A lone phenylalanine lies among the small hydrophobic and charged side chains of the site studied here, a surface of helices and loops on an ANTAR domain-containing protein from Mycobacteriaceae. The binder is a 123-residue nanobody, numbered sequentially rather than by an antibody scheme. Every structure and outcome described is computed, and none rests on a binding measurement.

Target sequence: MTQVDRRADPDSRRVIDLAIGILMGLRGCSEGEAFDDLVDAVHETGIGPAGLAAALTHVVGGKGERVAHQSEVIRVWGHLLTTRSGLRDRDHLN

Starting nanobody: QVQLQESGGGLVQAGGSLRLSCTASGRTGIIDSMGWFRQAPGKEREFVATVGIYSPDTDYADSVKGRFTISRDNAKNTVYLQMNSLKPEDTAVYYCAAEVLTPSSSGGQYTYWGQGTQVTVSS

Here is the predicted structure of the unmutated complex.
Amino acid sequence: MTQVDRRADPDSRRVIDLAIGILMGLRGCSEGEAFDDLVDAVHETGIGPAGLAAALTHVVGGKGERVAHQSEVIRVWGHLLTTRSGLRDRDHLN
Amino acid sequence: QVQLQESGGGLVQAGGSLRLSCTASGRTGIIDSMGWFRQAPGKEREFVATVGIYSPDTDYADSVKGRFTISRDNAKNTVYLQMNSLKPEDTAVYYCAAEVLTPSSSGGQYTYWGQGTQVTVSS
Repeated sequence: MTQVDRRADPDSRRVIDLAIGILMGLRGCSEGEAFDDLVDAVHETGIGPAGLAAALTHVVGGKGERVAHQSEVIRVWGHLLTTRSGLRDRDHLN
Repeated sequence: QVQLQESGGGLVQAGGSLRLSCTASGRTGIIDSMGWFRQAPGKEREFVATVGIYSPDTDYADSVKGRFTISRDNAKNTVYLQMNSLKPEDTAVYYCAAEVLTPSSSGGQYTYWGQGTQVTVSS
């Protein structure tokens, strides 16, 4: 039987899982707590989980290029990123 | 936790049209998709249509392709099912369903259901 349900795009779930992992590391929290953090961000911003996840992943791993939703990510999670901002770009590039 | 409110059902003559609406509210988590299922008396509930909330993907049962169109209005937390060229065999209770993402990387979704709305197509 061919499955016809609306599964999340595999690339979308992958980026969501990456963001959950990033939040676990930034907060030192469980997968469930990181997921709840993402839920709260989706509700606060109205932006979909894949969009927020991609933006967070880029902000943490990128070189400061502007991306969709970047201001919302910084507003929601910037306090976690500011603690590590002095080393972020150099550490990530290595 | 998700509350789904359907509207738009009713009685319509064969060949006619109806538009169903479903609005999501409450403590929703992250709704990944919303859609419609239907159940005729004495039959199993069957899939009708689904749409991604944060993606453009749609899907339809073969029996309704070309006649039904699903759409969404995320600002209103609402999905619509436009039902054209209705047939007596479309008569059923139509249920809104919402699929909510889980935290687990092993994947899975919880499905929440509305109370249903009756659609009756007279011949």

At the start, the binder's Ile30 (CDR1) and Tyr54 (CDR2) rest on the target's surface around Val42 and Pro49, while CDR3 reaches target Arg13, Glu31, Phe35 and Pro49. Each round introduces mutations into the parent sequence, the best nanobody so far, which stays the same unless a replacement is stated.

## Round 1: position 109

Glutamate in place of Gln109, in CDR3, is predicted to be tolerated. The glutamine only grazes target Arg6 and Ala8. In a shifted pose, the glutamate lies against target Gln3 and binder Tyr110 meets target Val4, with no net benefit.

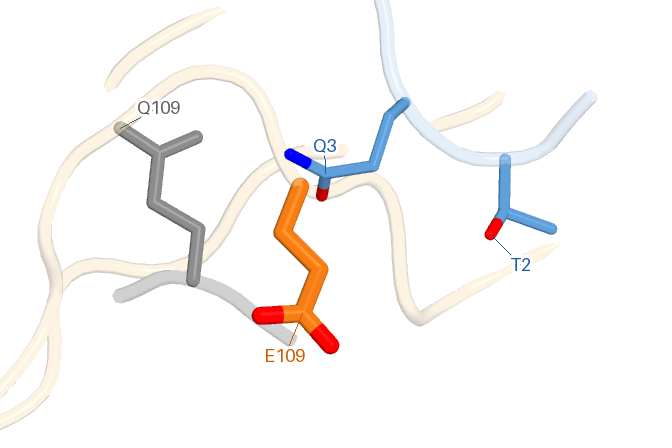
Glutamate in place of Gln109 near target Thr2 and Gln3, with the old side chain gray, the new one orange and target residues blue. Here and below, any dashes link polar atoms that lie close in one sampled model; some don't hold up in repeat predictions, and the text doesn't count them.

## Round 2: positions 101 and 105

Glutamate in place of Leu101, with tyrosine in place of Ser105, is predicted to be severely damaging. These CDR3 residues ordinarily supply packing on target Pro49 and a backbone hydrogen bond to target Glu31, respectively, and the variant has no reliable pose. Charge on a nonpolar surface or added bulk could be responsible.

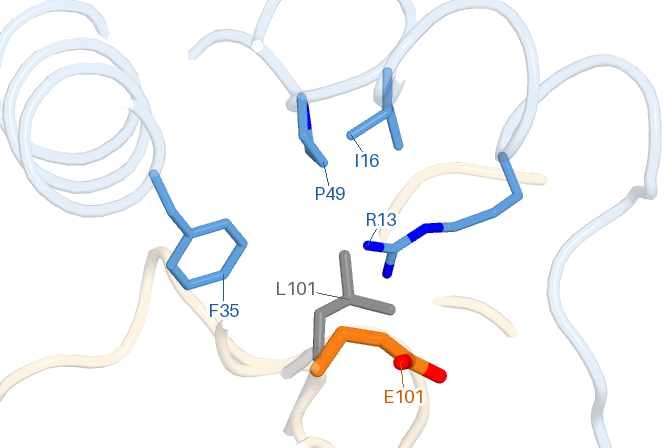
Glutamate in place of Leu101, overlaid near target Ile16, Phe35 and Pro49.

## Round 3: position 103

With leucine in place of Pro103, the predicted effect is damaging. The CDR3 proline sits on target Phe35; leucine also reaches Ile20 and Glu31, and its backbone bonds to Arg13. The pose shifts, however, and despite new contacts elsewhere, binder Ile30 leaves target Val42 and Pro49. The rearrangement may cost more than it gains.

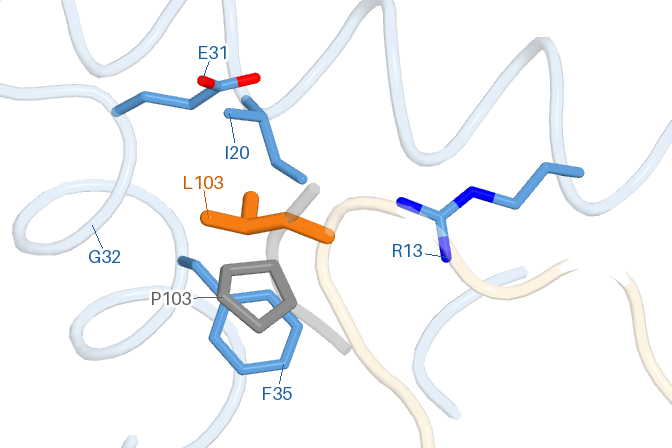
Leucine in place of Pro103, with target Arg13, Ile20, Glu31 and Phe35.

## Round 4: positions 29 and 50

Histidine in place of Gly29 and aspartate in place of Thr50 are together predicted to be highly damaging. In the parent sequence, the CDR1 glycine's backbone bonds to target His43 and the CDR2 threonine leans on target Arg6. No dependable pose emerges, and neither mutation can be singled out.

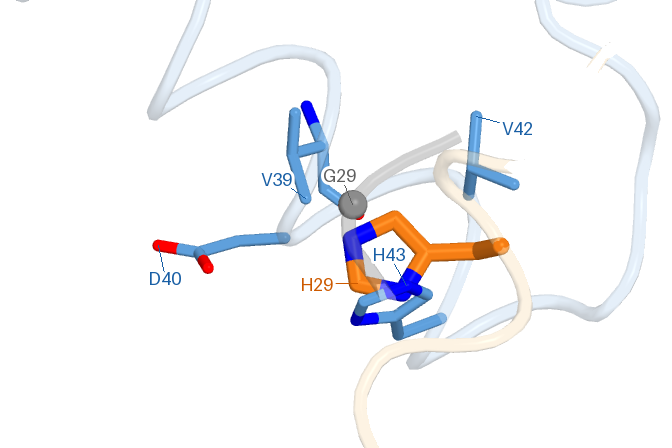
Histidine in place of Gly29, overlaid near target Val39, Val42 and His43.

## Round 5: positions 29 and 99

The pairing of glutamate in place of Gly29 with serine in place of Glu99 is predicted to be damaging. The nanobody docks differently, with residue 29 trading its bond to target His43 for contact with Gly46 and Ile47. In CDR3, residue 99 loses a faint contact with target Arg6. Either change might drive the move.

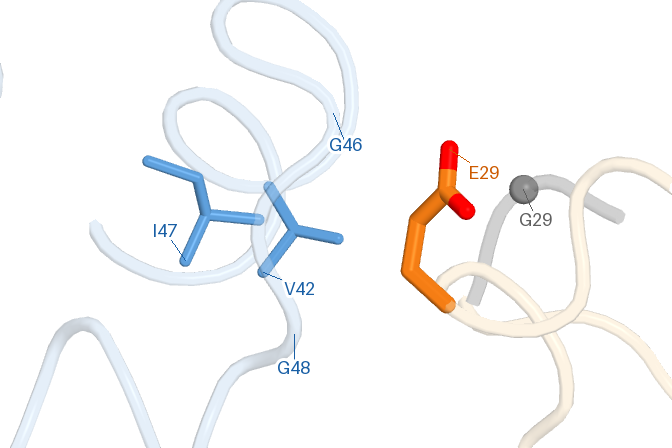
Glutamate in place of Gly29, with target Val42, Gly46 and Ile47.

## Round 6: position 29

Alanine in place of Gly29 is predicted to be tolerated. The backbone bond to target His43 fades to a light touch as the pose shifts, but binder Ile30 now meets His43 and binder Ser105 meets target Arg13. The original bond appears replaceable.

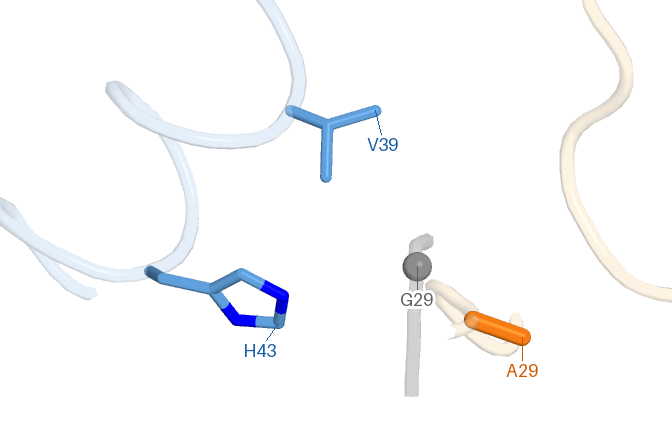
Alanine in place of Gly29 beside target Val39 and His43.

## Round 7: positions 59 and 101

Severe damage is predicted for asparagine in place of Asp59 combined with arginine in place of Leu101. The CDR2 aspartate has no stable contact, whereas the leucine covers target Pro49, and the variant finds no convincing pose. Position 101 may reject charge of either sign, although both tests include a second mutation.

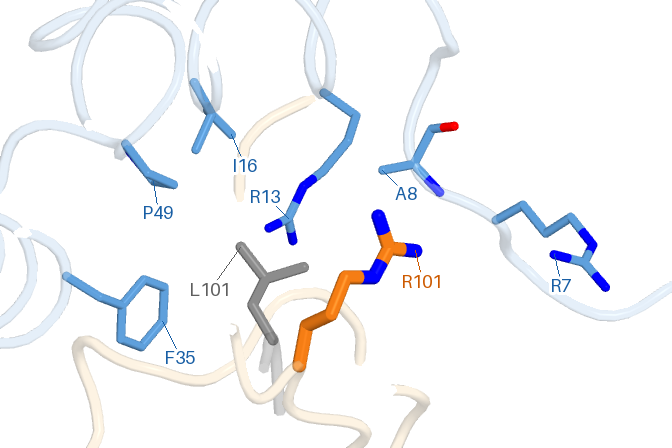
Arginine in place of Leu101, overlaid near target Arg13, Ile16, Phe35 and Pro49.

## Round 8: position 29

Aspartate in place of Gly29 is predicted to be neutral. It rests against target His43 instead of bonding through its backbone. The shifted pose adds hydrogen bonds from CDR3 to target Asp17 and Arg13, perhaps offsetting packing lost by binder Ile30 and Phe47.

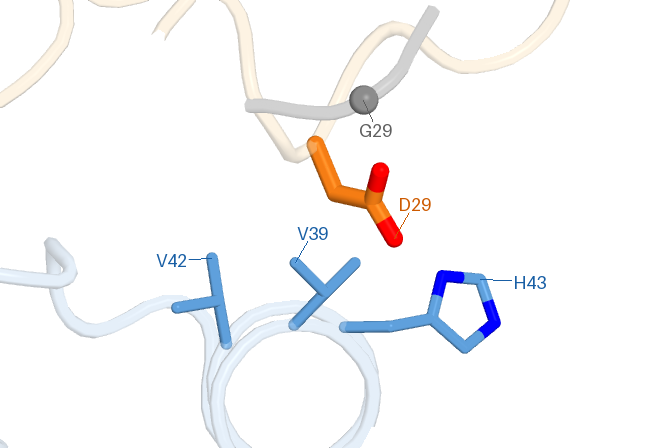
Aspartate in place of Gly29, with target Val39, Val42 and His43.

## Round 9: position 55

Leucine in place of Ser55, in CDR2, is predicted to be damaging. The serine has no lasting hold on the target, yet the variant cannot be placed with confidence. Contacts do not explain this; an effect on the loop carrying Tyr54 is possible.

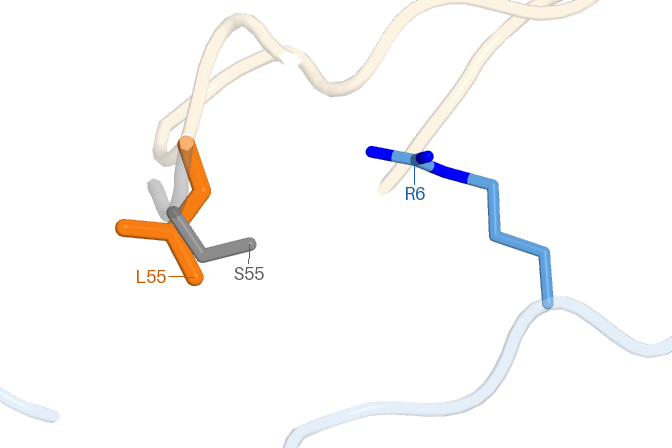
Leucine in place of Ser55 near target Arg6.

## Round 10: position 54

For methionine in place of Tyr54, the prediction is damaging. The tyrosine spans target Val42, Ile47, Gly48 and Pro49, and without it the pose becomes uncertain. A flat ring probably covers this stretch better than a flexible chain, since glycine and proline offer broad surfaces to lie against.

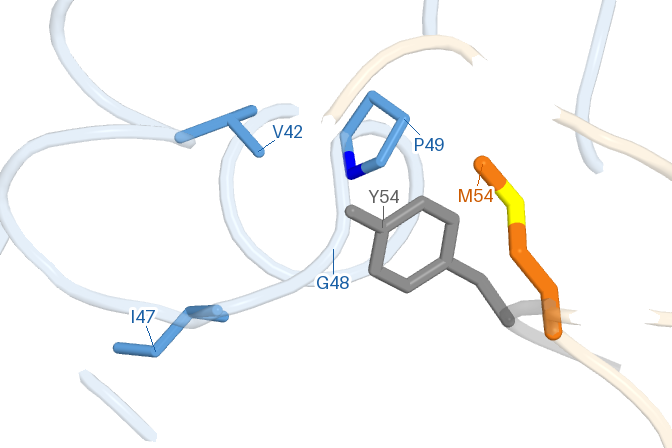
Methionine in place of Tyr54, with target Val42, Ile47, Gly48 and Pro49.

## Round 11: position 104

Asparagine in place of Ser104 is predicted to be tolerated. The CDR3 serine merely brushes target Arg13 and Glu31, and the asparagine, in a shifted pose, makes no consistent contact. Little seems to depend on this side chain.

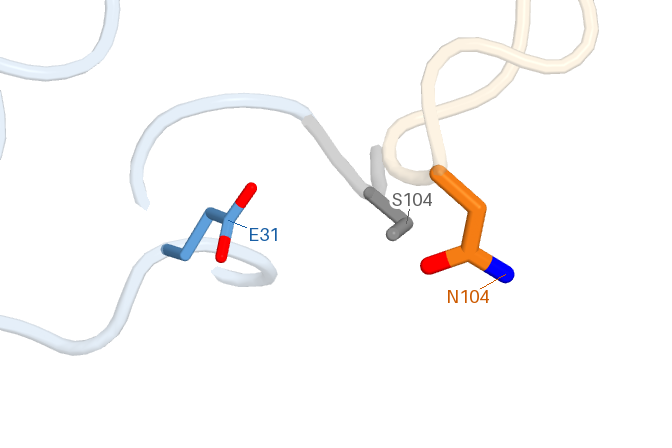
Asparagine in place of Ser104 near target Glu31.

## Round 12: position 32

Leucine in place of Asp32, in CDR1, is predicted to be advantageous. A marginal contact with target Ala8 gives way to one with Pro49, and binder Ile30 gains target His43. With so little direct contact, the benefit may come from removing a charge beside a hydrophobic patch. This variant becomes the parent sequence.

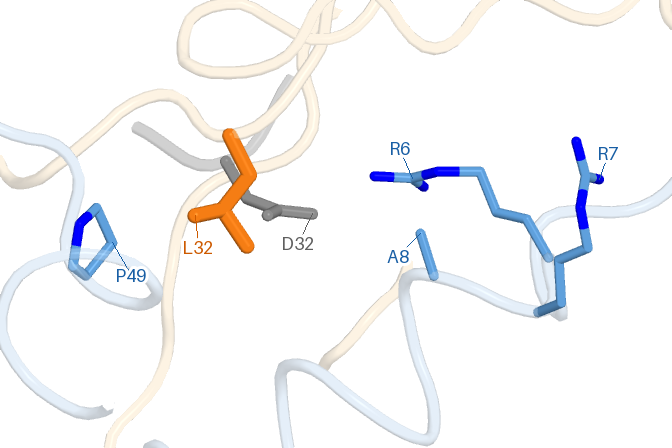
Leucine in place of Asp32, with target Arg6, Ala8 and Pro49.

## Round 13: positions 29 and 54

Together, leucine in place of Gly29 and valine in place of Tyr54 are predicted to be very damaging. The glycine now only skims target His43, while the tyrosine covers Ile47, Gly48 and Pro49. No credible pose remains. Round 10 makes loss of the ring the likelier cause, without isolating it.

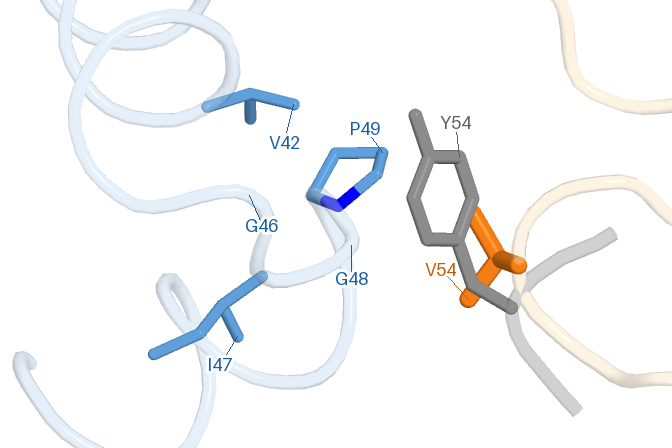
Valine in place of Tyr54, with target Ile47, Gly48 and Pro49.

## Round 14: position 101

Methionine in place of Leu101 is predicted to be damaging. The leucine bridges target Phe35 and Pro49; methionine keeps Phe35 but exchanges Pro49 for Ile16. Backbone bonds from binder Thr102 and Pro103 to target Arg13 disappear, as does the contact of binder Ile30 with His43. Leucine's branched shape, beyond its hydrophobicity, seems to position the loop.

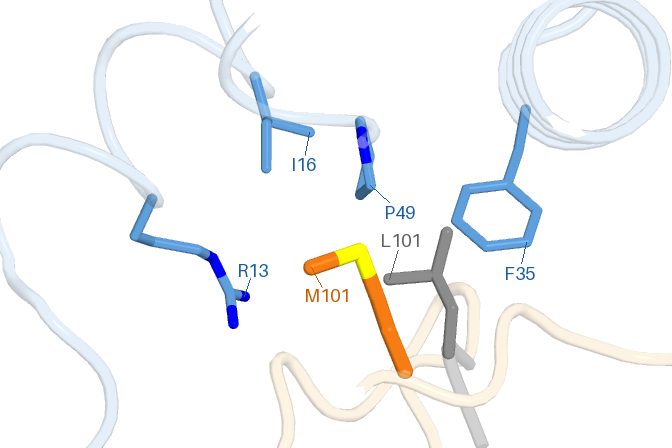
Methionine in place of Leu101, with target Arg13, Ile16, Phe35 and Pro49.

## Round 15: position 30

Glutamate in place of Ile30 is predicted to be severely damaging. The isoleucine nestles among target Val39, Val42, His43 and Pro49, whereas the variant has no trustworthy pose. A carboxylate there would presumably shed water with little compensation from these mostly nonpolar neighbours.

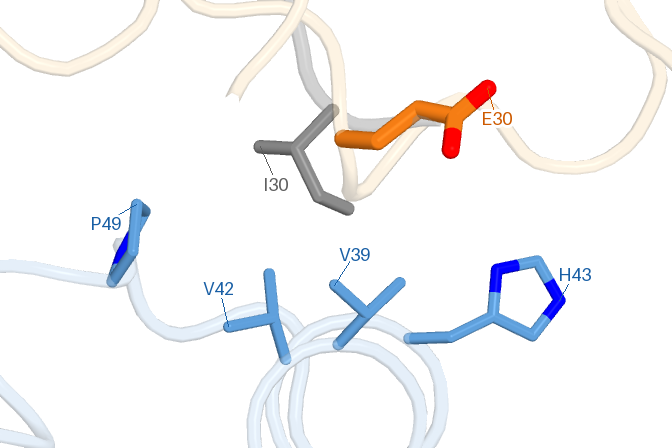
Glutamate in place of Ile30, with target Val39, Val42, His43 and Pro49.

## Round 16: positions 54 and 105

Leucine in place of Tyr54, alongside valine in place of Ser105, is predicted to be highly damaging. Residue 54 keeps target Pro49 but loses Ile47 and Gly48, and residue 105 moves from target Arg13 to Glu31 as the pose shifts. The reduced coverage again suggests a need for the ring, though the valine may contribute.

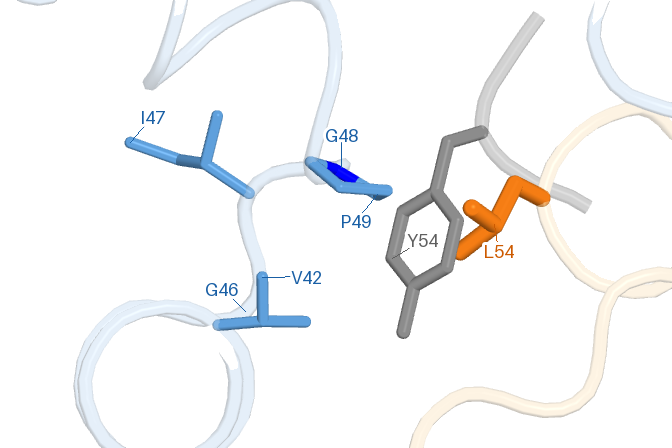
Leucine in place of Tyr54, with target Ile47, Gly48 and Pro49.

## Round 17: position 103

Leucine in place of Pro103, now in the Leu32 background, is predicted to be advantageous. It preserves the proline's backbone bond to target Arg13 and packing on Phe35, and adds Glu31. Binder Ile30 loses only target His43, and the pose holds. The contrast with round 3 suggests that Leu32 lets the larger side chain fit without displacing CDR1. The mutation joins the parent sequence.

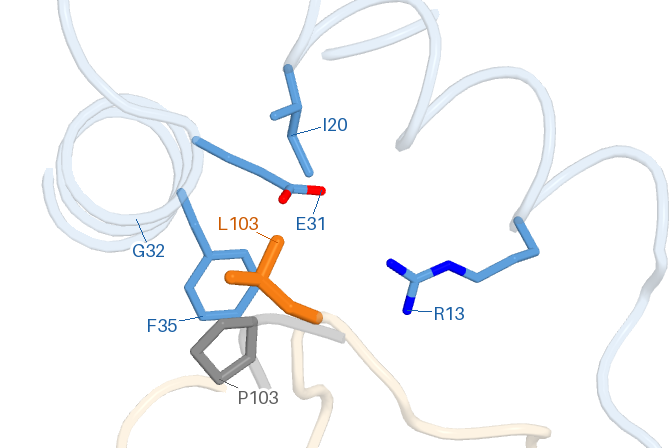
Leucine in place of Pro103, with target Arg13, Glu31 and Phe35.

## Round 18: position 109

In this parent sequence, glutamate in place of Gln109 is predicted to be tolerated. Neither side chain engages the target steadily, and a new contact between the binder's framework Phe37 and target Thr2 brings no clear gain.

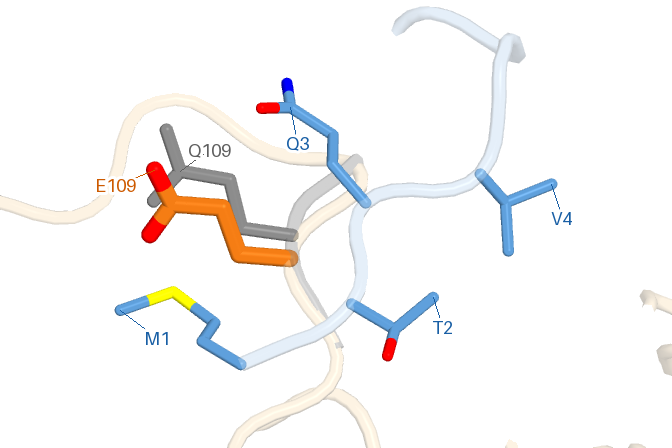
Glutamate in place of Gln109 near target Met1, Thr2, Gln3 and Val4.

## Round 19: positions 29 and 107

The combination of leucine in place of Gly29 and proline in place of Gly107 is predicted to be advantageous. Residue 29 gives up its backbone bond to target His43 for a slight touch. In CDR3, residue 107 goes from grazing target Asp5, Arg6 and Ala8 to packing on Arg13 and bonding through its backbone to Gln3. Binder Gly108 and Tyr110 pair backbone to backbone with target Val4 and Thr2, and binder Ser105 bonds to Arg13. Proline may stiffen the loop into this arrangement, but its effect is not isolated. Both mutations are kept.

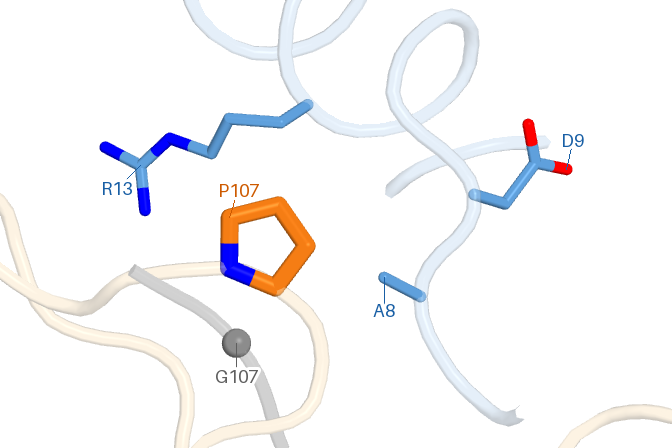
Proline in place of Gly107, with target Ala8, Asp9 and Arg13.

## What the predictions favor

The best design carries Leu29, Leu32, Leu103 and Pro107. It is predicted to be far better than the starting nanobody, with moderate confidence in its interface.

Final nanobody: QVQLQESGGGLVQAGGSLRLSCTASGRTLIILSMGWFRQAPGKEREFVATVGIYSPDTDYADSVKGRFTISRDNAKNTVYLQMNSLKPEDTAVYYCAAEVLTLSSSPGQYTYWGQGTQVTVSS

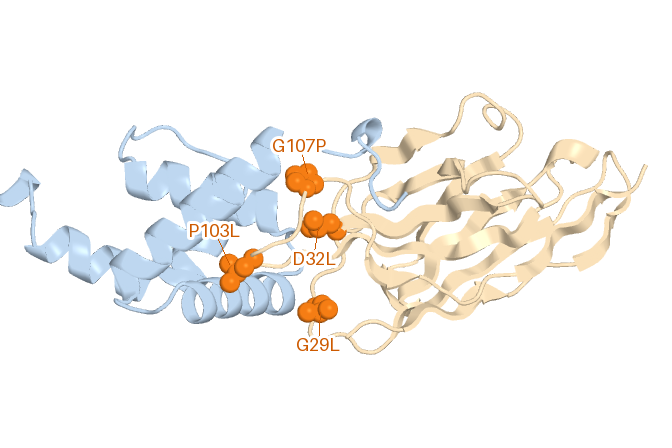
The final complex, with the target pale blue, the binder pale orange and side chains differing from the start as orange spheres.

The predictions favor hydrophobic cover around target Pro49: binder Ile30 against Val39 and Val42, a tyrosine ring at 54 across Ile47 and Gly48, and leucine rather than aspartate at 32. Target Phe35 is best met by leucine at 101 and, once Leu32 is present, leucine at 103.

Polar recognition comes largely from the binder's backbone, with residues 102, 103 and 105 bonding to target Arg13, and Pro107, Gly108 and Tyr110 running along the target's N-terminal loop. Binder Asp59 adds a salt bridge to target Arg6, and framework Phe37, Phe47 and Trp113 pack on that loop.

Binder positions 104 and 109 accept the polar replacements tried, and 29 accepts several side chains. The predictions argue against charge at 30 and probably 101, aliphatic substitutes for Tyr54, methionine at 101 and leucine at 55, and, less certainly, against larger residues at 105.